Side-chain substitutions in an antibody Fv against RsfS

The target is the ribosomal silencing factor RsfS from Helcobacillus massiliensis, a bacterial protein whose family keeps the ribosomal subunits from joining. The site combines strand residues, mostly hydrophobic or aromatic, with a polar loop and a neighboring helical region.

Target sequence: MSIPQESIDMARVAGQAATDRLAENVIALDVSEQLAITDIFVIASADSERQVSAVCNGIEQDMHKAGYKLKRREGESDARWILMDFTDIVVHVQHAEDREFYALDRLWRDAPVIDLQLDDGRPAHH

Starting antibody Fv: VH: EVQLQQPGPVLVKPGPSVKISCKASGFNIFEYDMHWVKQSHGKSLEWIGLVLQMLFLTYYNQQFKGKATLTVDTSSSTAYMDLNSLTSEDSAVYYCTRLEHGRYGFDVWGTGTTVTVSS VL: QIVLTQSPALMAASPGEKVTITCSVSSSVSTSLLHWYQQKSETSPKPWIYGASNLASGVPVRFSGSGSGTSYSLTISSMEAEDAATYYCQQVNPFPFTFGGGTKLEIK

Folding the sequences together gives this model.
């Protein structure tokens, strides 16, 4: 079955917030077949721990404005990989080196890509 | 301090299972990948698998799929490995360890648990 | 899967001798993902060198690491008795993670 539209709407707010703060490689994966509670992973990267934290703060801010509450935030100790749990979606913001190491696209390669509809210089596609 | 505590040596008979604990202290176990490694008779180290809690993922080395079951209980800060269908080939020292961002390797190792399967 | 072959499997060195241990990797790996561990008898392995050339905390400066691609080495500039141990190399990407067979270093 397809995932709920509200989960897609949440992912789009988070993805745009990341893009607005100059995060790189912003993608979303439908993980609903593997996980019981979470429908979508939104994944973004940045080149420094400071930028990772700044992207996360921006996502939290914009999600709050859209009425979506953060349930928990993990990974603050060194800010190389921060997880933000909004229940229906989970946002991962990683230092670019960690993004390459874990290769999330390969670990979840069968997961469908969610079209985030990002603007601001990113290719429009379906 | 940062440490991983495992039980001392165990002597078991062939056939049943054994569950080995790995108690983490000094860090948030949710933020680290918890790995397990087998060392046979002071020889090569073999990677068993991991629990990657940040991705809700458990991954096994194919050689240990069906032999080992890996779990983490975040509330008790404890990782577990269950070895089933024990044979003498399972006699080894088993370590838990954590991965610090891949770039630094296994920076903290458990104290090790020697499993001896009597034949 | 990537195979790491260490050489020699066993060696002895006198105090003050230079020691070189090699790790040959069956396919090219990133230097940032090649690590070394020291293990003494009856103890857990310890992180020793990470990312091919960086010393872990507390490792004496007489140790160094080098290499790239398929060929890596660990060097002790001047052997000391406390350096007697087994040394393992490891690669951590791709899965499965693999280790070298170890080099047992003894003091003469």
């Amino acid at each position: 079955m397809s995932i709920p539209q509200e989960s897609i709407d949440m992912a789009r707010v988070a993805g745009q917030a990341a893009t607005d703060r100059l995060a790189e490689n912003v993608i979303a994966l439908d993980v609903s077949e593997q996980l019981a509670i979470t429908d979508i992973f939104v994944i973004a990267s940045a080149d420094s721990e400071r930028q990772v934290s700044a992207v996360c703060n921006g996502i939290e801010q914009d999600m709050h404005k859209a009425g979506y509450k953060l349930k928990r935030r993990e990974g603050e100790s060194d800010a190389r990989w921060i997880l933000m749990d909004f229940t229906d979606i989970v946002v991962h913001v990683q230092h670019a080196e960690d993004r390459e190491f874990y290769a999330l696209d390969r670990l979840w390669r069968d997961a469908p890509v969610i079209d985030l509809q990002l603007d601001d210089g990113r290719p429009a596609h379906h | 301090e940062v440490q991983l505590q495992q039980p001392g040596p165990v002597l078991v008979k062939p056939g049943p299972s054994v569950k080995i604990s790995c108690k983490a202290s000094g860090f948030n176990i949710f933020e680290y990948d918890m790995h397990w490694v087998k060392q046979s008779h002071g020889k090569s180290l073999e990677w068993i698998g991991l629990v990657l809690q940040m991705l809700f993922l458990t991954y096994y080395n194919q050689q240990f799929k069906g032999k080992a079951t890996l779990t983490v209980d975040t509330s008790s800060s404890t990782a577990y490995m269950d070895l089933n269908s024990l044979t003498s080939e399972d006699s080894a020292v088993y370590y838990c360890t954590r991965l610090e961002h891949g770039r630094y390797g296994f920076d903290v190792w458990g104290t090790g648990t020697t499993v001896t399967v009597s034949s | 899967q990537i195979v790491l072959t260490q050489s020699p499997a066993l060696m002895a060195a006198s105090p003050g001798e230079k020691v070189t241990i090699t790790c040959s990797v069956s396919s090219s790996v990133s230097t940032s993902l090649l690590h070394w561990y020291q293990q003494k008898s009856e103890t857990s392995p310890k992180p020793w060198i990470y990312g091919a050339s960086n010393l872990a905390s507390g490792v004496p400066v007489r140790f160094s690491g080098s290499g790239s691609g398929t060929s890596y080495s660990l060097t002790i500039s001047s052997m000391e008795a406390e350096d007697a141990a087994t040394y393992y190399c490891q690669q951590v990407n791709p899965f499965p993670f693999t280790f070298g067979g170890g080099t047992k270093l003894e003091i003469k």

Numbering runs sequentially along each chain. Residues marked heavy-chain or light-chain belong to the binder, and all others to the target. Every structure and every effect on binding here is computed, and none is measured.

In the starting model, heavy-chain CDR-H2 covers the hydrophobic surface around Phe41, Trp81 and Leu83, while CDR-H1 meets Tyr102 and the stretch from Glu74 to Ser77. CDR-H3 and the light chain surround Phe101. Each variant makes one substitution in the best design so far, initially the starting Fv, and is compared with it.

Heavy-chain F56S gives a large predicted loss. The original phenylalanine, in CDR-H2, rests against Leu35 and Phe41, whereas the serine variant cannot be placed on the target with confidence, so its contacts are unknown. A small polar side chain probably leaves this hydrophobic patch uncovered.

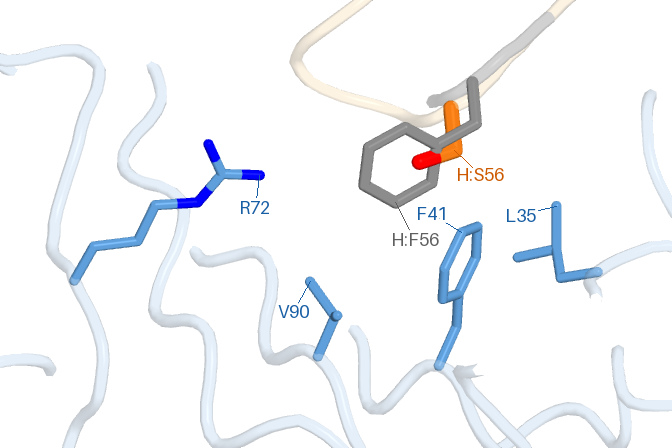
Heavy-chain F56S near Leu35 and Phe41, with the old side chain gray, the new one orange and target residues blue. Throughout, dashed lines are the polar contacts of just the one model drawn; a bond that most other predictions lack is treated as absent in the text.

Heavy-chain E31L is predicted to be harmful. The CDR-H1 glutamate lies against Gly75 and hydrogen-bonds to its backbone and to Ser77, although it also sits near the like-charged Glu74. Leucine removes that repulsion, but its side chain cannot form hydrogen bonds, and the modelled complex becomes uncertain. The polar contacts may be worth more than the repulsion costs.

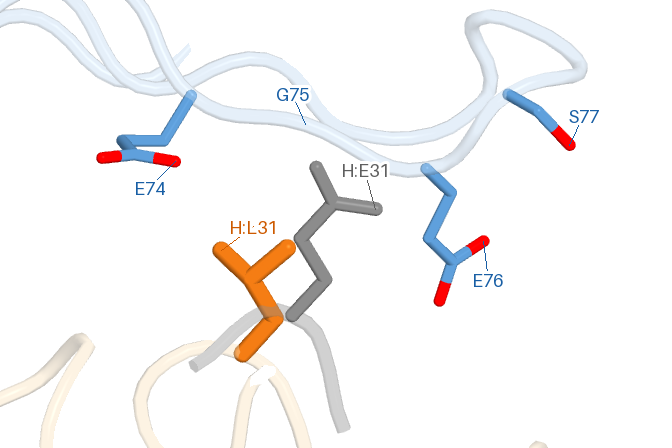
Heavy-chain E31L beside Glu74, Gly75, Glu76 and Ser77.

Heavy-chain E31Y is far inferior by the score, and no reliable binding arrangement emerges. Tyrosine can form hydrogen bonds, but its hydroxyl sits at the end of a bulky, rigid ring. It is presumably unable to reproduce the glutamate's fit against Gly75 and Ser77.

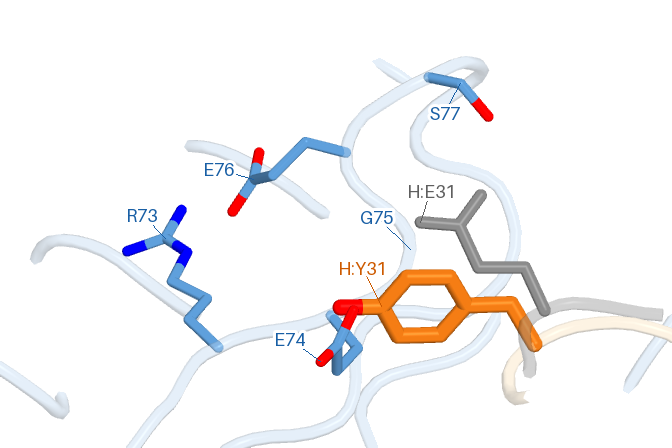
Heavy-chain E31Y, laid onto the earlier design's pose, with Arg73 through Ser77.

Heavy-chain F56I is computed to be strongly unfavorable, with no dependable model of the complex. Isoleucine is hydrophobic, yet it is shorter than phenylalanine and has no flat face. Together with the serine result, this suggests that Leu35 and Phe41 call for a particular size and shape as well as a nonpolar partner.

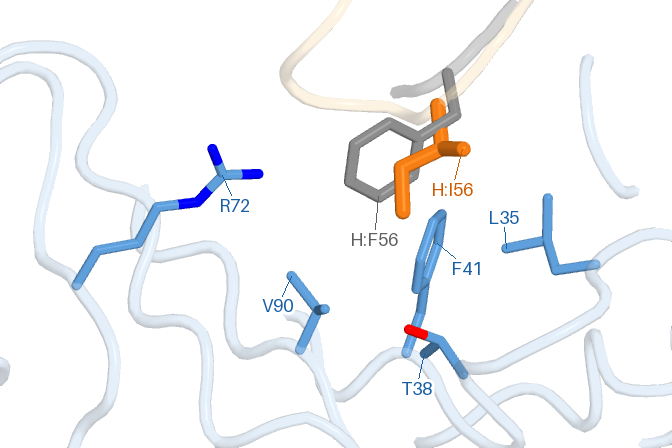
Heavy-chain F56I near Leu35, Phe41 and Val90.

Heavy-chain L55I brings a large predicted loss. The CDR-H2 leucine touches Trp81, His92 and Leu104, while the isoleucine variant's position on the target is unresolved. These side chains are isomers, but isoleucine branches at the beta carbon. Bulk so near the backbone may crowd the interface or strain the loop.

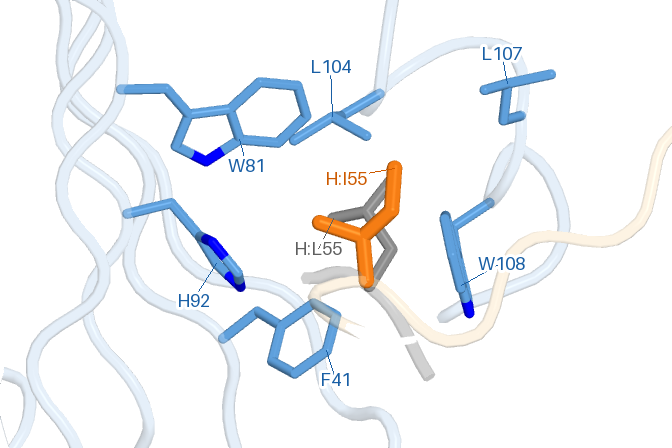
Heavy-chain L55I among Trp81, His92 and Leu104.

Heavy-chain M54L is inferior by the score. Methionine at this CDR-H2 position lies across Trp81 and Leu83, and with leucine the prediction no longer settles on a trustworthy complex. An unbranched, flexible side chain may follow this surface better than a shorter, forked one.

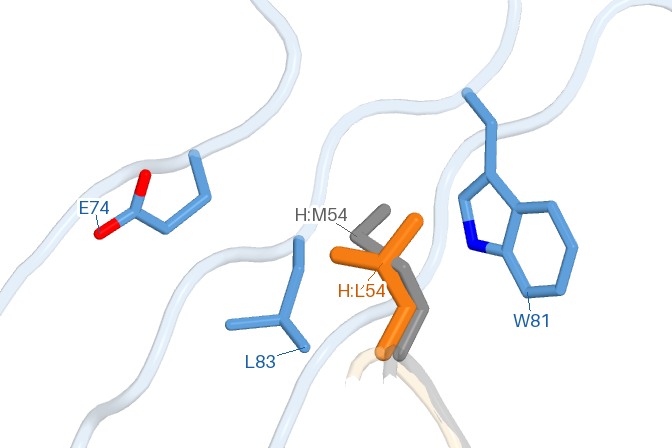
Heavy-chain M54L with Glu74, Trp81 and Leu83.

Heavy-chain F56G is predicted to be very harmful, and the variant's docking is uncertain. Glycine removes the entire side chain that covers Leu35 and Phe41, and it also makes the backbone more flexible. Either could contribute, but loss of the ring is what it shares with serine and isoleucine.

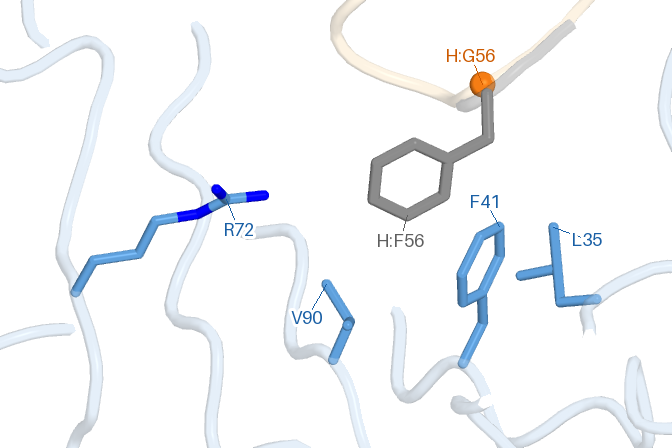
Heavy-chain F56G near Leu35, Phe41 and Val90.

For heavy-chain D33T, the predicted loss is large. The CDR-H1 aspartate touches Tyr102 and forms a hydrogen bond with it, whereas the threonine variant yields no credible interface to inspect. A carboxylate is a strong acceptor for a tyrosine hydroxyl, and neutral, beta-branched threonine probably offers neither the same strength nor the same geometry.

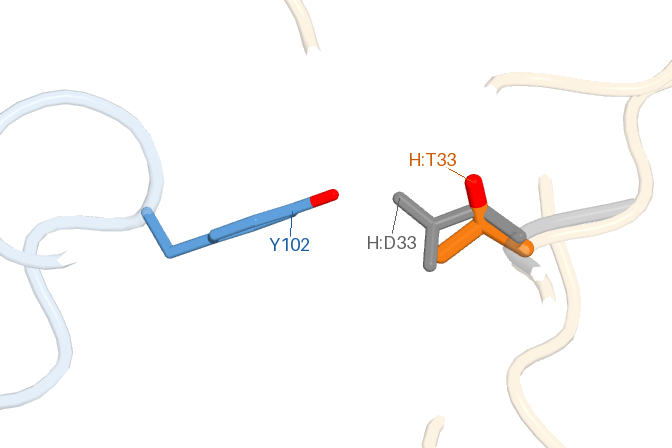
Heavy-chain D33T, laid onto the earlier design's pose, beside Tyr102.

Heavy-chain L55A gives a predicted gain and becomes the best design so far. Alanine keeps the leucine's contact with Trp81, gives up His92 and Leu104, and forms a hydrogen bond from its own backbone to Trp108. A smaller side chain may let CDR-H2 settle more comfortably against the target, which also fits the poor result for isoleucine. Giving up side-chain contacts need not make a design worse.

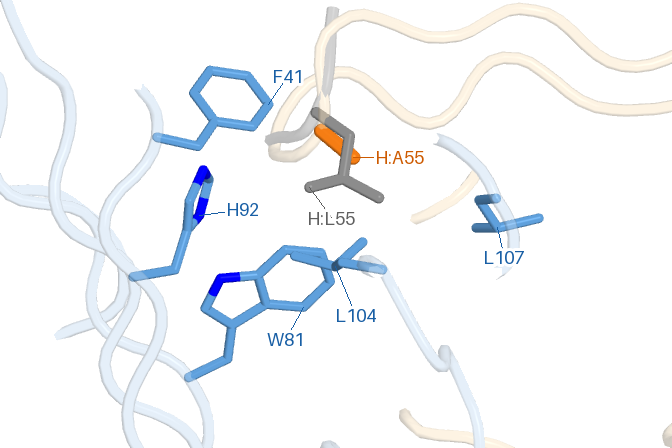
Heavy-chain L55A among Trp81, His92 and Leu104.

On this new background, heavy-chain E31K is computed to be strongly unfavorable. A positive charge might be expected to suit nearby Glu74, but the variant cannot be docked with any certainty. Lysine's side chain cannot accept hydrogen bonds, so the glutamate's links to Gly75 and Ser77 seem to matter more than simple charge matching.

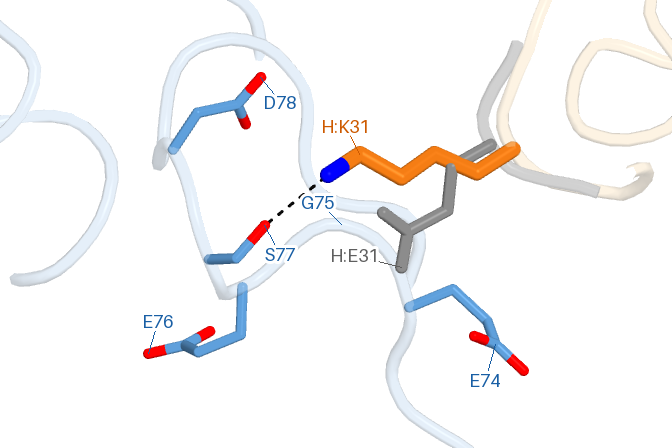
Heavy-chain E31K beside the stretch from Glu74 to Asp78.

Heavy-chain F56R is far inferior by the score. In the best design so far, the phenylalanine reaches Leu83 and Val90 as well as Leu35 and Phe41. Arginine has ample length, but it would bring a charge into this nonpolar cluster, and its complex is not reliably modelled. Size alone appears to be no replacement for the aromatic ring.

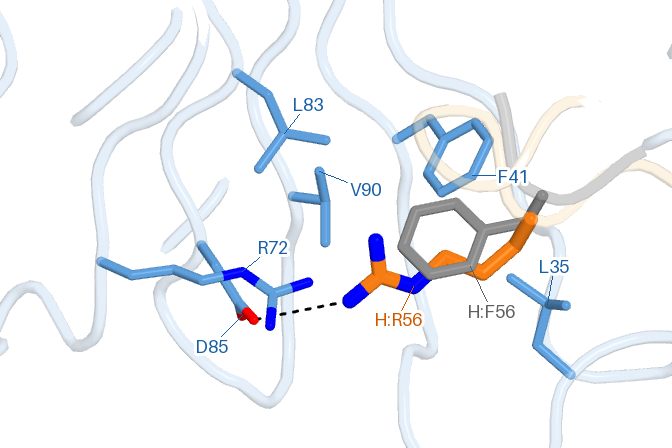
Heavy-chain F56R with Leu35, Phe41, Leu83 and Val90.

Heavy-chain F30L results in a predicted loss. The CDR-H1 phenylalanine spans Arg72, Glu74 and Leu83, while leucine retains only Glu74. Next door, heavy-chain Glu31 loses its hydrogen bond to the Gly75 backbone. The ring may therefore both cover the target's strands and hold its neighbor in position.

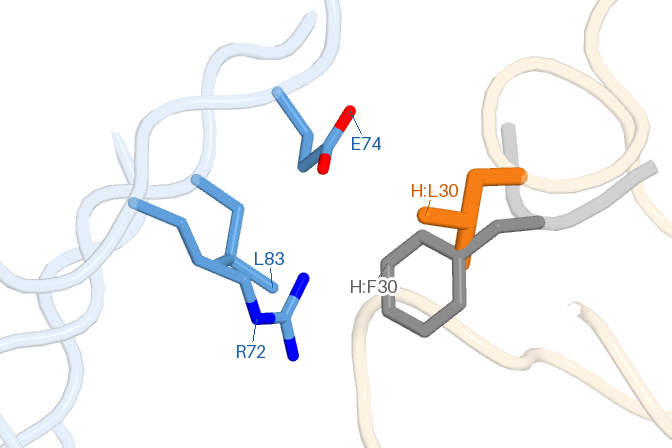
Heavy-chain F30L against Arg72, Glu74 and Leu83.

Heavy-chain E31A is predicted to be very harmful and leaves the binding mode in doubt. Alanine is too small to be a likely source of clashes, so excess bulk is a poor general explanation for the losses at this position. The missing carboxylate and its hydrogen bonds to Gly75 and Ser77 fit the results better.

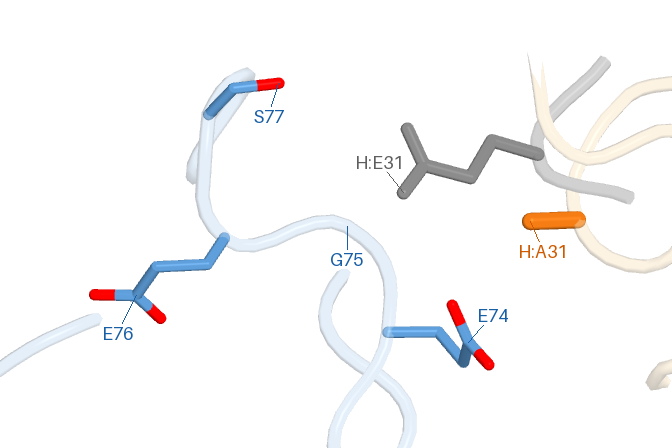
Heavy-chain E31A beside Glu74, Gly75, Glu76 and Ser77.

Light-chain F95Y is superior by the score, and it joins heavy-chain L55A in the best design so far. This CDR-L3 residue leans on Leu107 both before and after the substitution. Tyrosine keeps the ring and adds a hydroxyl, but no new hydrogen bond to the target appears, so the contacts do not explain the gain.

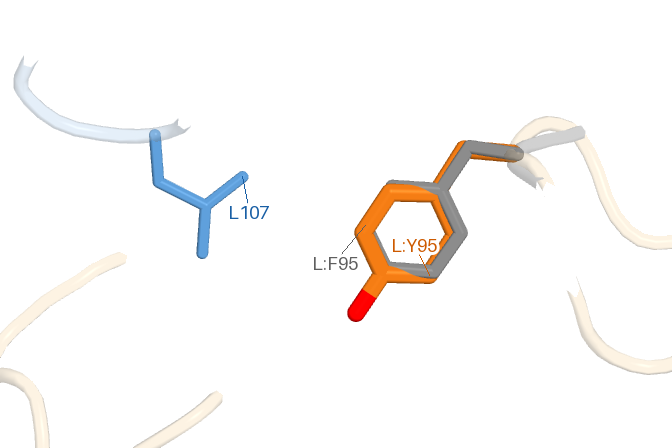
Light-chain F95Y next to Leu107.

Light-chain N93F produces a large predicted loss. The CDR-L3 asparagine touches Phe101 and hydrogen-bonds to its backbone, whereas phenylalanine keeps the contact without the bond. Heavy-chain His101 also shifts, meeting Trp81 while losing its contact with Arg80 and its hydrogen bond to Asp98. Exchanging a small amide for a ring may cost a polar link and disturb the neighboring loop.

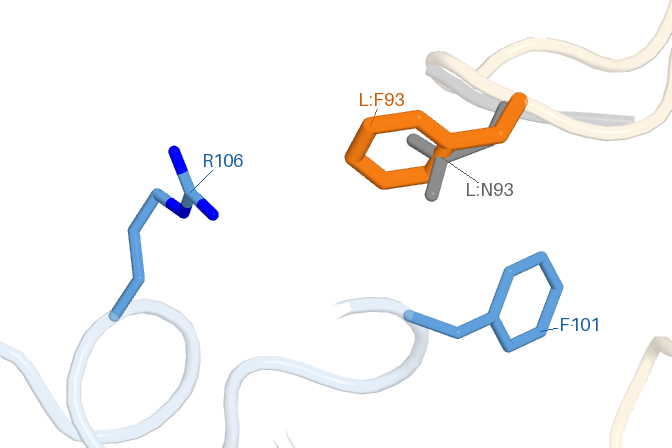
Light-chain N93F with Phe101 and Arg106.

Light-chain V92S is predicted to be helpful and is carried forward in the best design so far. The CDR-L3 valine only grazes Phe101 at this stage, while serine sits more snugly against it. In CDR-H3, heavy-chain Tyr104 gains hydrogen bonds to Arg80 and to both the side chain and backbone of Asp98. Heavy-chain His101 lets go of those residues, and heavy-chain Arg103 no longer lies near the like-charged Arg80. The smaller side chain seems to allow CDR-H3 to rearrange, so much of the benefit may be indirect.

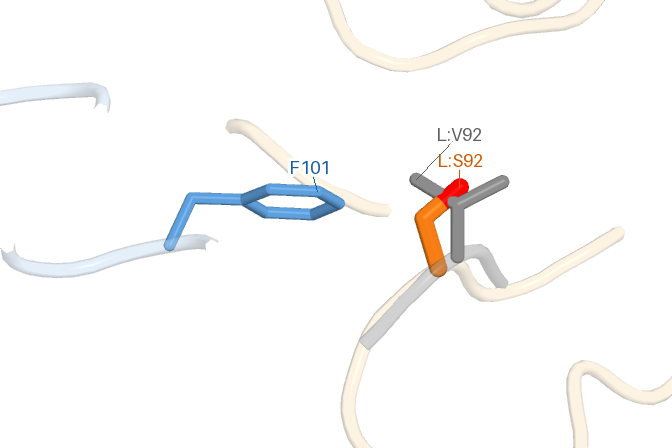
Light-chain V92S next to Phe101.

Heavy-chain E31P is computed to be strongly unfavorable, with no convincing placement on the target. Proline lacks the carboxylate that suits Gly75 and Ser77, and it also constrains the CDR-H1 backbone. Since leucine, tyrosine, lysine and alanine are all inferior too, the lost side-chain interactions are the simplest explanation.

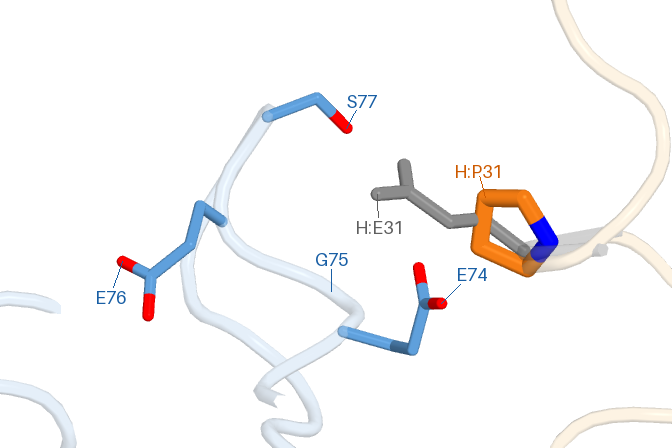
Heavy-chain E31P, laid onto the earlier design's pose, beside Glu74 through Ser77.

The best design overall carries heavy-chain L55A, light-chain F95Y and light-chain V92S. It is far superior to the start by the score, and its interface is predicted with confidence.

Final sequence: VH: EVQLQQPGPVLVKPGPSVKISCKASGFNIFEYDMHWVKQSHGKSLEWIGLVLQMAFLTYYNQQFKGKATLTVDTSSSTAYMDLNSLTSEDSAVYYCTRLEHGRYGFDVWGTGTTVTVSS VL: QIVLTQSPALMAASPGEKVTITCSVSSSVSTSLLHWYQQKSETSPKPWIYGASNLASGVPVRFSGSGSGTSYSLTISSMEAEDAATYYCQQSNPYPFTFGGGTKLEIK

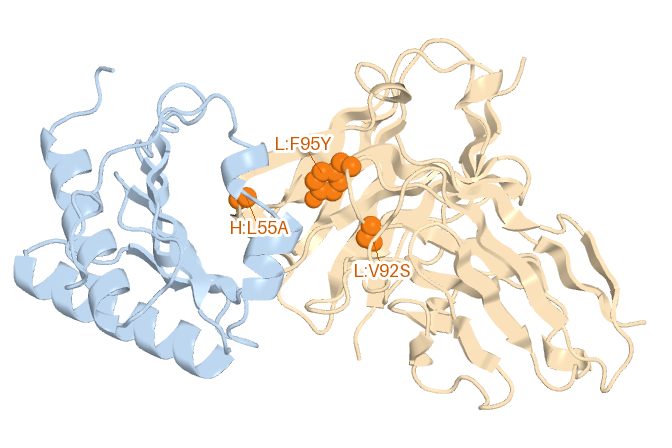
The whole final complex, with the target pale blue, the binder pale orange and side chains that differ from the start as orange spheres.

Against this target, the predictions favor close hydrophobic cover of the strands. They prefer aromatic heavy-chain Phe56 over Leu35, Phe41, Leu83 and Val90, aromatic heavy-chain Phe30 by Glu74 and Leu83, and flexible heavy-chain Met54 across Trp81 and Leu83. Heavy-chain position 55 does best with a small alanine, although its backbone bond to Trp108 is absent from the final model.

For polar contacts, the predictions favor the carboxylates of heavy-chain Glu31, facing Gly75 and Ser77, and heavy-chain Asp33, facing Tyr102. In the light chain they favor a small serine at position 92, which accompanies the bonding of heavy-chain Tyr104 to Arg80 and Asp98, and tyrosine at position 95 against Leu107. Asparagine is preferred to phenylalanine at light-chain position 93, though it makes no direct contact in the final model.

The changes to avoid, by these predictions, are removing the aromatic rings at heavy-chain positions 30 and 56, putting branched side chains at heavy-chain positions 54 and 55, adding bulk at light-chain position 93, and replacing either of those CDR-H1 carboxylates, even to relieve an apparent charge repulsion.